# Shaping a minibinder against a SnoaL-like protein

Let's begin with a lysine, its long hydrocarbon stem and charged tip projecting from a helix. It belonged to our target, a bacterial SnoaL-like domain-containing protein, and lay near the edge of a strand. Our binder was a 66-residue miniprotein. All structures and outcomes here were computed, not measured, and real binding may differ.

The target: MSEASREIVLNAWKTFASHDAVQIEPVFTEDAEWLAPPGNATALALDCPSHMIGRTAIAGFLANDFGRLFVADVEVTFRGIHATDDLVVIEETMRSTLPGGGHYENDYCLVFELRDGLIHRVREYMDTSRAHRMVFGAGGI

The starting binder: SSISSDILNIPTDDGKMIRIRFEKDEDNDEYIITKTDPDGDEKTKRFPASDPSKFRIVIRNFFKLN

The two are predicted to dock like this:
Amino acid sequence: MSEASREIVLNAWKTFASHDAVQIEPVFTEDAEWLAPPGNATALALDCPSHMIGRTAIAGFLANDFGRLFVADVEVTFRGIHATDDLVVIEETMRSTLPGGGHYENDYCLVFELRDGLIHRVREYMDTSRAHRMVFGAGGI
Amino acid sequence: SSISSDILNIPTDDGKMIRIRFEKDEDNDEYIITKTDPDGDEKTKRFPASDPSKFRIVIRNFFKLN
Repeated sequence: MSEASREIVLNAWKTFASHDAVQIEPVFTEDAEWLAPPGNATALALDCPSHMIGRTAIAGFLANDFGRLFVADVEVTFRGIHATDDLVVIEETMRSTLPGGGHYENDYCLVFELRDGLIHRVREYMDTSRAHRMVFGAGGI
Repeated sequence: SSISSDILNIPTDDGKMIRIRFEKDEDNDEYIITKTDPDGDEKTKRFPASDPSKFRIVIRNFFKLN
């Protein structure tokens, strides 16, 4: 049911705000993968892989690494939520404060693939040019 | 991507927004989660961080979207 898959992903997303890998890990399959654009500004700034393999790596990034770049005032606004029985697409805008006090704002599209009621794969897309300008350009880190 | 959020804004079916604010009270080791409905009504749940299962129960049961 698309309503069920939508709720699975929305509830999973809420656990990311816990900043705690123990809360986050159970929403993913053990061998889940997160695929972000190669060379994206977030991965480069954090010295983290753009392709994470296994839920331990994903939850560790979400709990411990994300906040090293997006240090304060994280605000996510869902622009669209589109679900099938086993696939959920979220369009969202994220705002945050960067190290040094600069403003970050970018738009993302994330495709969540579900398996057995858990997130099995995340394909992340973003405005990569804007991310690079905001993170590494004037007013960035 | 927006992986950790202090504030999450979720559209309702009629195009209005529900706002969820996530806070950690480090002194008391507690989560504080506040839901603000489109009409401005707020509901807040404070609970200990010491029980890992409580976070998932609260977000599923207290902040269920309509």

That lysine was target K14. Binder residues F22, F55, I59 and F63 gathered around it, while the binder's first strand paired with target V74, V76 and F78. From here on, residues are the binder's unless marked as the target's. Each trial added mutations to the running best, initially the starting design.

## Trial 1: S2Y/R56W

The predicted outcome for S2Y/R56W, against the running best, was a large loss in binding. Loop residue 2 left target M94. On the helix, tryptophan replaced a glancing arginine and settled against target N11, T15 and V27, but the binder shifted and F55 lost target K14. The bulky ring may have displaced a better arrangement.

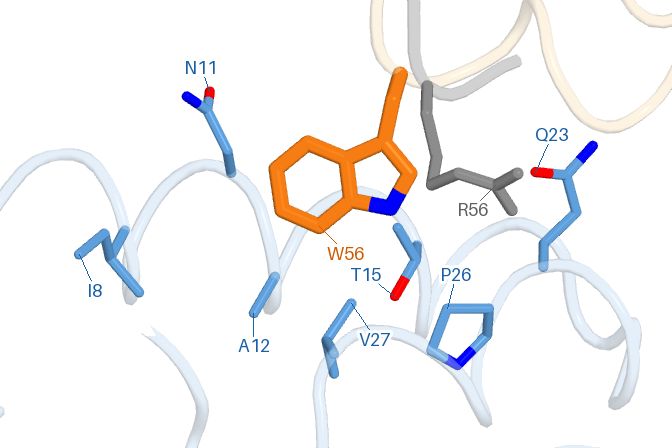
R56W near target N11, T15 and V27, with the old side chain gray, the new one orange and target residues blue. The close-ups each come from a single predicted structure, whose polar contacts are dashed; the text follows the consensus of the predictions, so the two can differ.

## Trial 2: S1A/I7E/L65M

The S1A/I7E/L65M variant, modelled with the target, seemed a much weaker binder. No reliable placement emerged, leaving its contacts unknown. I7, in the pairing strand, had rested against target E75, so a glutamate there may have introduced charge repulsion, though the mutations near the chain ends could also have contributed.

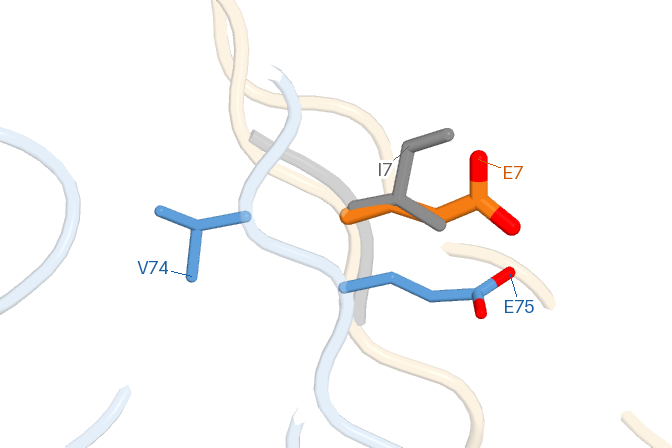
I7E beside target V74 and E75.

## Trial 3: S2L/Y31V

Predicted binding after S2L/Y31V was far worse than that of the running best. Y31, on the third strand, had leaned on target S18 and hydrogen-bonded to its backbone. Valine, short and without a hydroxyl, did neither. Residue 2 again left target M94, and F55 lost target K14.

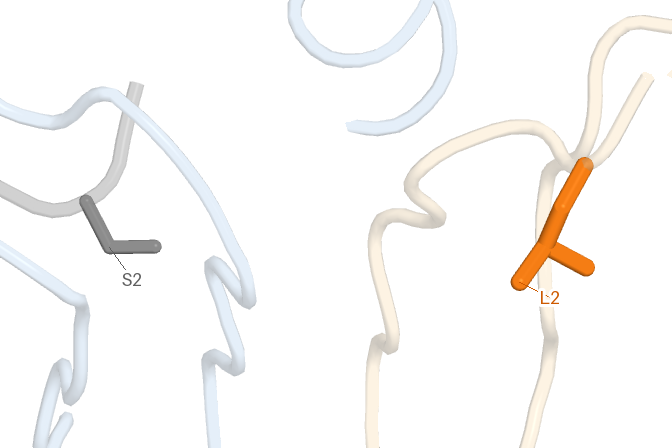
S2L, with the old binder laid onto the new pose and no target residue near enough to draw.

## Trial 4: N9R/L65F

The binder bearing N9R/L65F was predicted to engage the target far less tightly than the running best. R9 kept the strand pairing but traded asparagine's hydrogen bonds to target E75 and T77 for a salt bridge with that glutamate. R19 lost its own bridge there, suggesting the arginines competed. In the tail, F65 found no lasting partner.

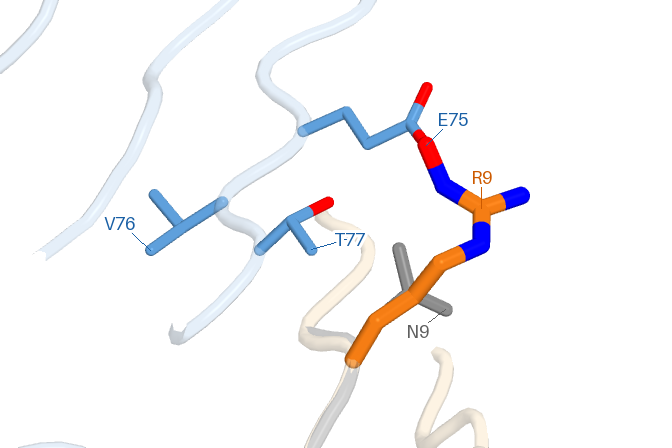
N9R alongside target E75, V76 and T77.

## Trial 5: S4V/P52T

S4V/P52T appeared inconsequential for modelled binding. Valine gave up serine's contacts with target H19 and F66. In the loop before the helix, threonine lost proline's packing against target V22 but kept the backbone hydrogen bond to target Q23. The lost contacts seemed dispensable, and the running best stayed unchanged.

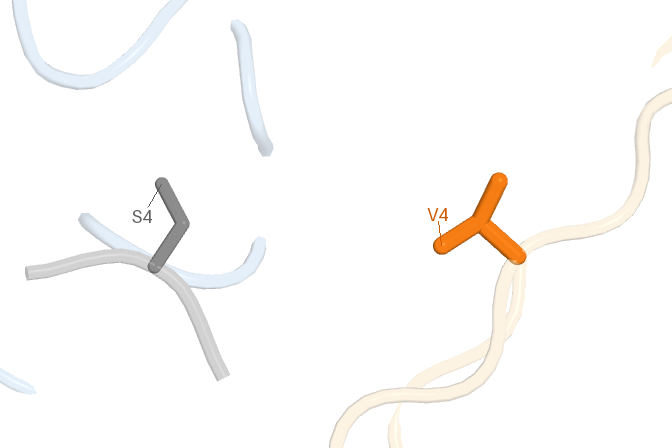
S4V, with the old binder superimposed on the new pose and no target residue within drawing range.

## Trial 6: S2A/F55I

For S2A/F55I, expected binding was far weaker than the running best's. From the helix, F55 had spread across target K14, T15, S18 and Q23. Isoleucine reached only the last of these, plausibly because a branched chain could not cover what a flat ring had. Residue 2 also lost target M94.

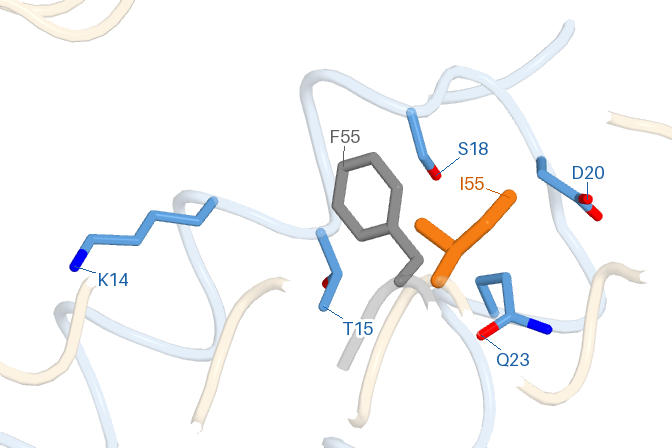
F55I among target K14, T15, S18 and Q23.

## Trial 7: S5D/I59L

With S5D/I59L, the computed result was a large loss relative to the running best. Leucine on the helix kept target K14 but lost target N11, perhaps because its branch sat differently. Residue 5 stayed peripheral, although its new negative charge lay near target D73 and may have been repelled.

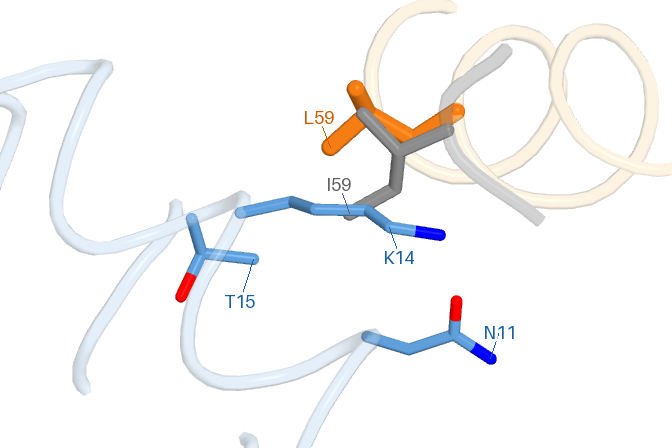
I59L facing target N11, K14 and T15.

## Trial 8: F55L/F63M

Modelled in the complex, F55L/F63M looked like a far weaker binder. Like isoleucine before it, leucine at 55 held only target Q23. M63 lay against target L10 and K14 but lacked the earlier backbone hydrogen bond to that lysine. The added packing apparently could not compensate.

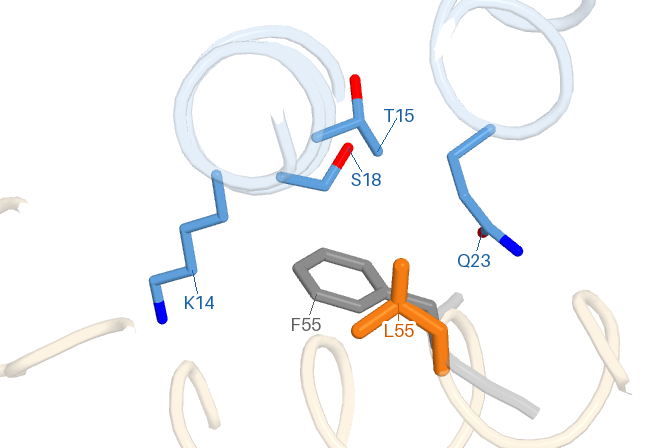
F55L with target K14, T15, S18 and Q23.

## Trial 9: I7H/I10T

After I7H/I10T, computed binding fell far below the running best's, and the binder could not be placed with confidence. I7 had covered target E75, and I10 target F78. Making both more polar may have removed hydrophobic support for the strand pairing.

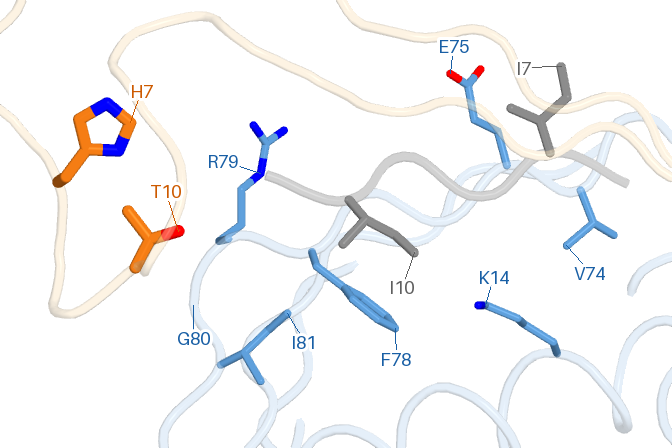
I7H/I10T, laid onto the earlier design's pose, near target V74, E75 and F78.

## Trial 10: S2E/F22L

With S2E/F22L, the binder was expected to grip much less tightly than the running best. F22, on the second strand, had touched target K14 and A17, whereas leucine met target A17 and S18. Residue 2 lost target M94, as in each earlier substitution there, so the cost could not be assigned to either mutation alone.

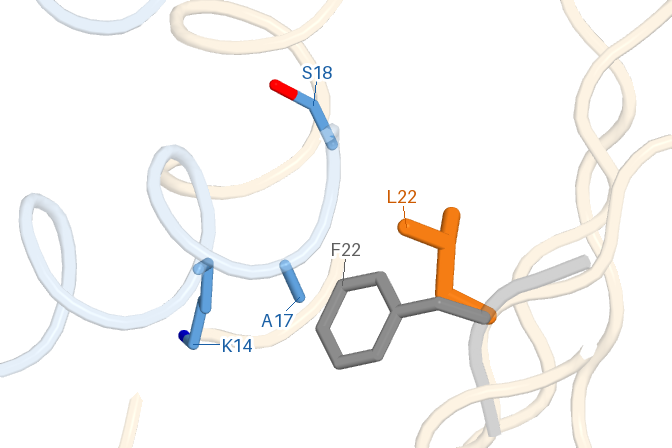
F22L next to target K14, A17 and S18.

## Trial 11: I3R/I59V

I3R/I59V appeared beneficial to predicted binding, and this variant became the running best. On the first strand, arginine gave up isoleucine's contact with target F16. V59 retained target N11 and K14, while R56 gained packing against target P26. Valine kept isoleucine's branching near the backbone with less bulk, which may have let the helix settle, but the contacts did not clearly explain the gain.

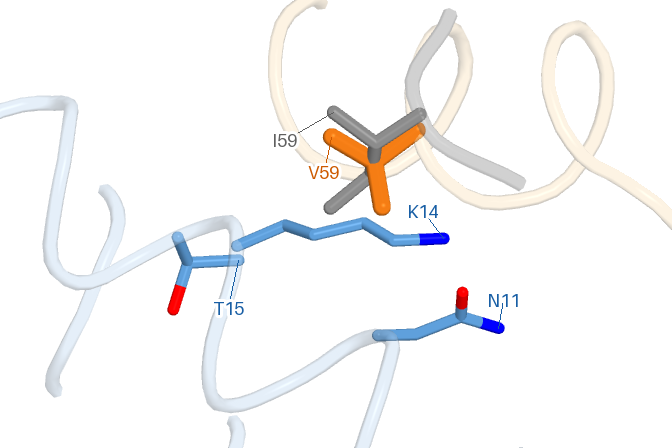
I59V opposite target N11, K14 and T15.

## Trial 12: Y31D/S53A/R56S

The Y31D/S53A/R56S variant was expected to bind far more weakly than the new running best. Aspartate lost tyrosine's hold on target S18, serine at 56 no longer reached target P26, and A53 lost a faint touch on target Q23. F55 also slipped off target K14. Shortening these side chains probably left the target's helical surface poorly covered.

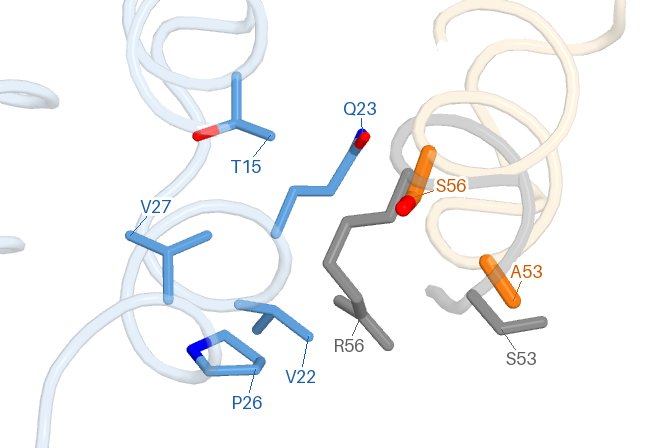
R56S and S53A near target T15, Q23 and P26.

## Trial 13: S4R/I7V/L65V

The modelled outcome for S4R/I7V/L65V was a gain over the running best, and all three mutations were carried forward. S4 had by then no stable partner, whereas the longer arginine lay against target H19 and hydrogen-bonded to it. V7, well suited to a strand, preserved the pairing. In the tail, V65 made a backbone hydrogen bond to target R6, and K64 met target E7. Either end might have supplied the benefit.

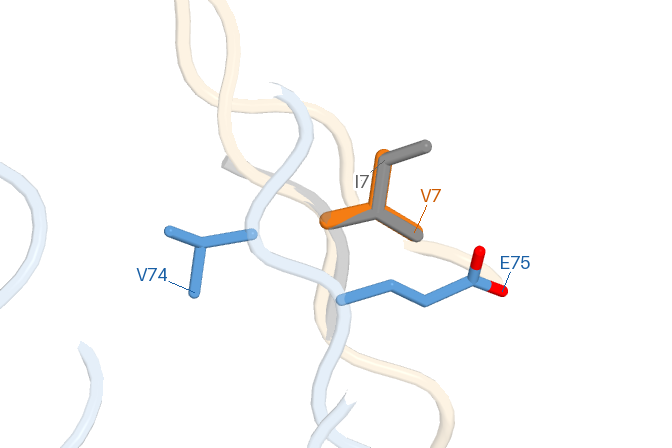
I7V against target V74 and E75.

## Trial 14: S5T/F63M

In the modelled complex, S5T/F63M seemed no different as a binder, and it was not kept. T5 only grazed target D73 and V74, as serine had. M63 retained the backbone hydrogen bond to target K14 and added packing there, while F55 lost that lysine. Gains and losses may have cancelled.

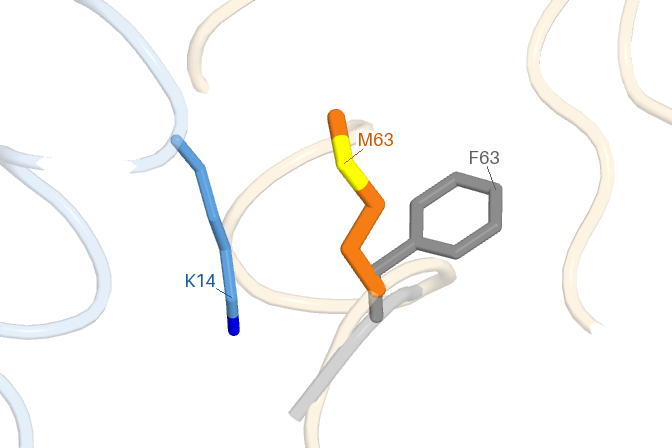
F63M beside target K14.

## Trial 15: R4E/I20E/V59M

Binding after R4E/I20E/V59M was predicted to be far worse than the running best's. E4 let go of target H19, while M59 still touched target K14. On the second strand, E20 formed a salt bridge with that lysine, but Y31 lost its hydrogen bond to target S18. Putting a charge among hydrophobic residues may have cost more than the bridge returned.

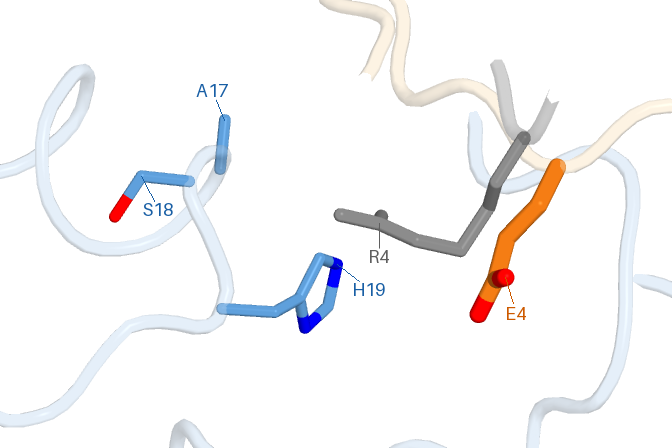
R4E near target A17, S18 and H19.

## Trial 16: F22L/F55R

Carrying F22L/F55R, the binder engaged the target far less tightly than the running best in the prediction. L22 again met target A17 and S18, and R55 reached only target Q23. Neither touched target K14, which suggested that the rings had been better partners for its hydrocarbon stem.

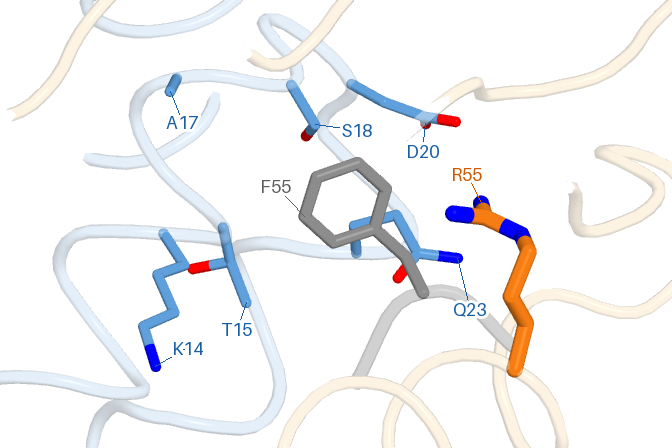
F55R amid target K14, T15, S18 and Q23.

## Trial 17: R19K/F22R

R19K/F22R appeared strongly detrimental to computed binding. Lysine at 19 kept the charge but lost the salt bridge to target E75, perhaps for lack of reach. R22 exchanged the ring's packing for hydrogen bonds to the backbone of target A17 and S18. The whole binder moved, and Y31 switched from target S18 to target K14.

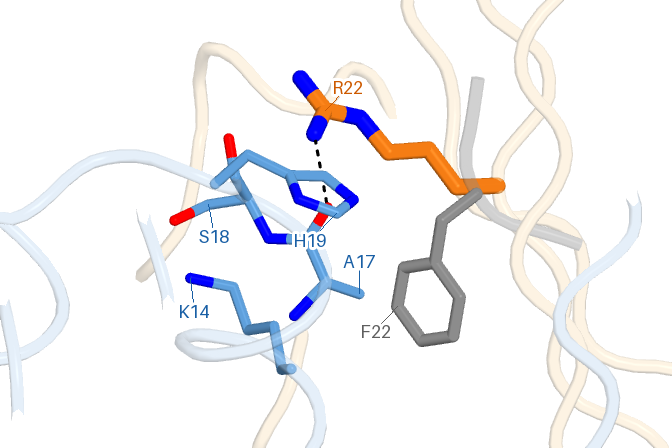
R22 from the F22R mutation, with target K14, A17, S18 and H19.

## Trial 18: F22Y/K54I

For F22Y/K54I, expected binding was much weaker than the running best's. Tyrosine kept the ring's contacts with target K14 and A17, and helix residue 54 lost only a glancing touch on target Q23. Elsewhere, F55 lost target K14 and R56 lost target T15. The added hydroxyl or the new isoleucine may have nudged the helix, though the contacts hardly explained so large a drop.

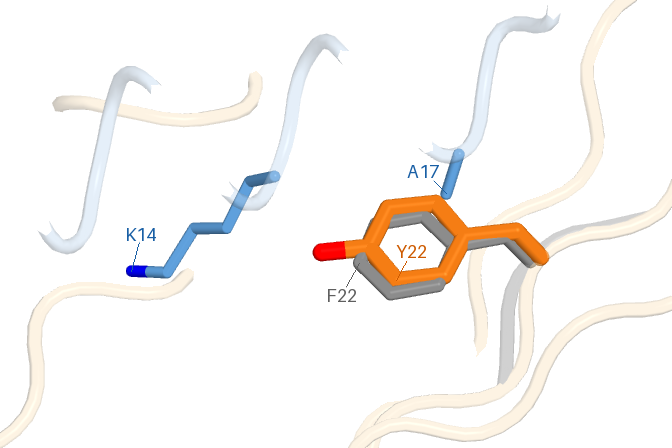
F22Y facing target K14 and A17.

## I3R/S4R/I7V/I59V/L65V together

The overall best came from trial 13 and combined I3R/I59V with S4R/I7V/L65V. It was predicted to bind better than the starting design, with a confidently modelled interface.

Its sequence: SSRRSDVLNIPTDDGKMIRIRFEKDEDNDEYIITKTDPDGDEKTKRFPASDPSKFRIVVRNFFKVN

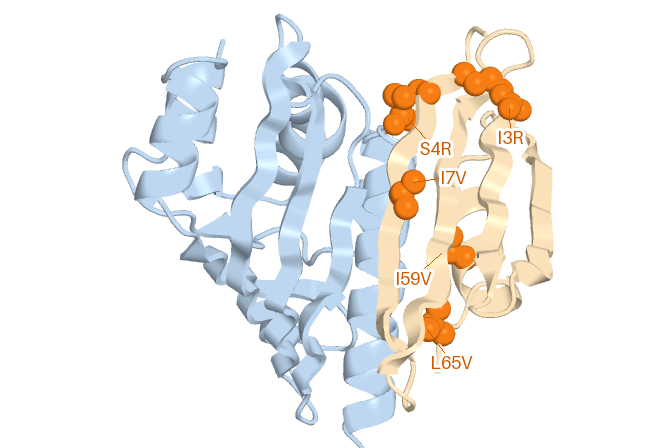
The whole final complex, with the target pale blue, the binder pale orange and side chains that differ from the start as orange spheres.

So what did this target want? Along its strand edge, the predictions favored backbone pairing through a branched hydrophobic residue at binder position 7 and asparagine at 9. Hydrophobic L8, I10 and P11 covered the patch around target F78, and arginine at 19 answered target E75.

On the helical surface, they favored phenylalanines at 22 and 55 around target K14, tyrosine at 31 for target S18, and a compact valine at 59, with R56 resting on target T15 and P26. Arginine at 4 and valine at 65 extended the edges.

The predictions disfavored designs that replaced the rings at 22, 31 or 55, made position 7 polar, put tryptophan at 56 or brought a competing arginine to target E75. Because mutations always came in groups, each preference remained an inference. Still, a new contact was no guarantee of better predicted binding, and both improvements left the central rings and the strand pairing intact.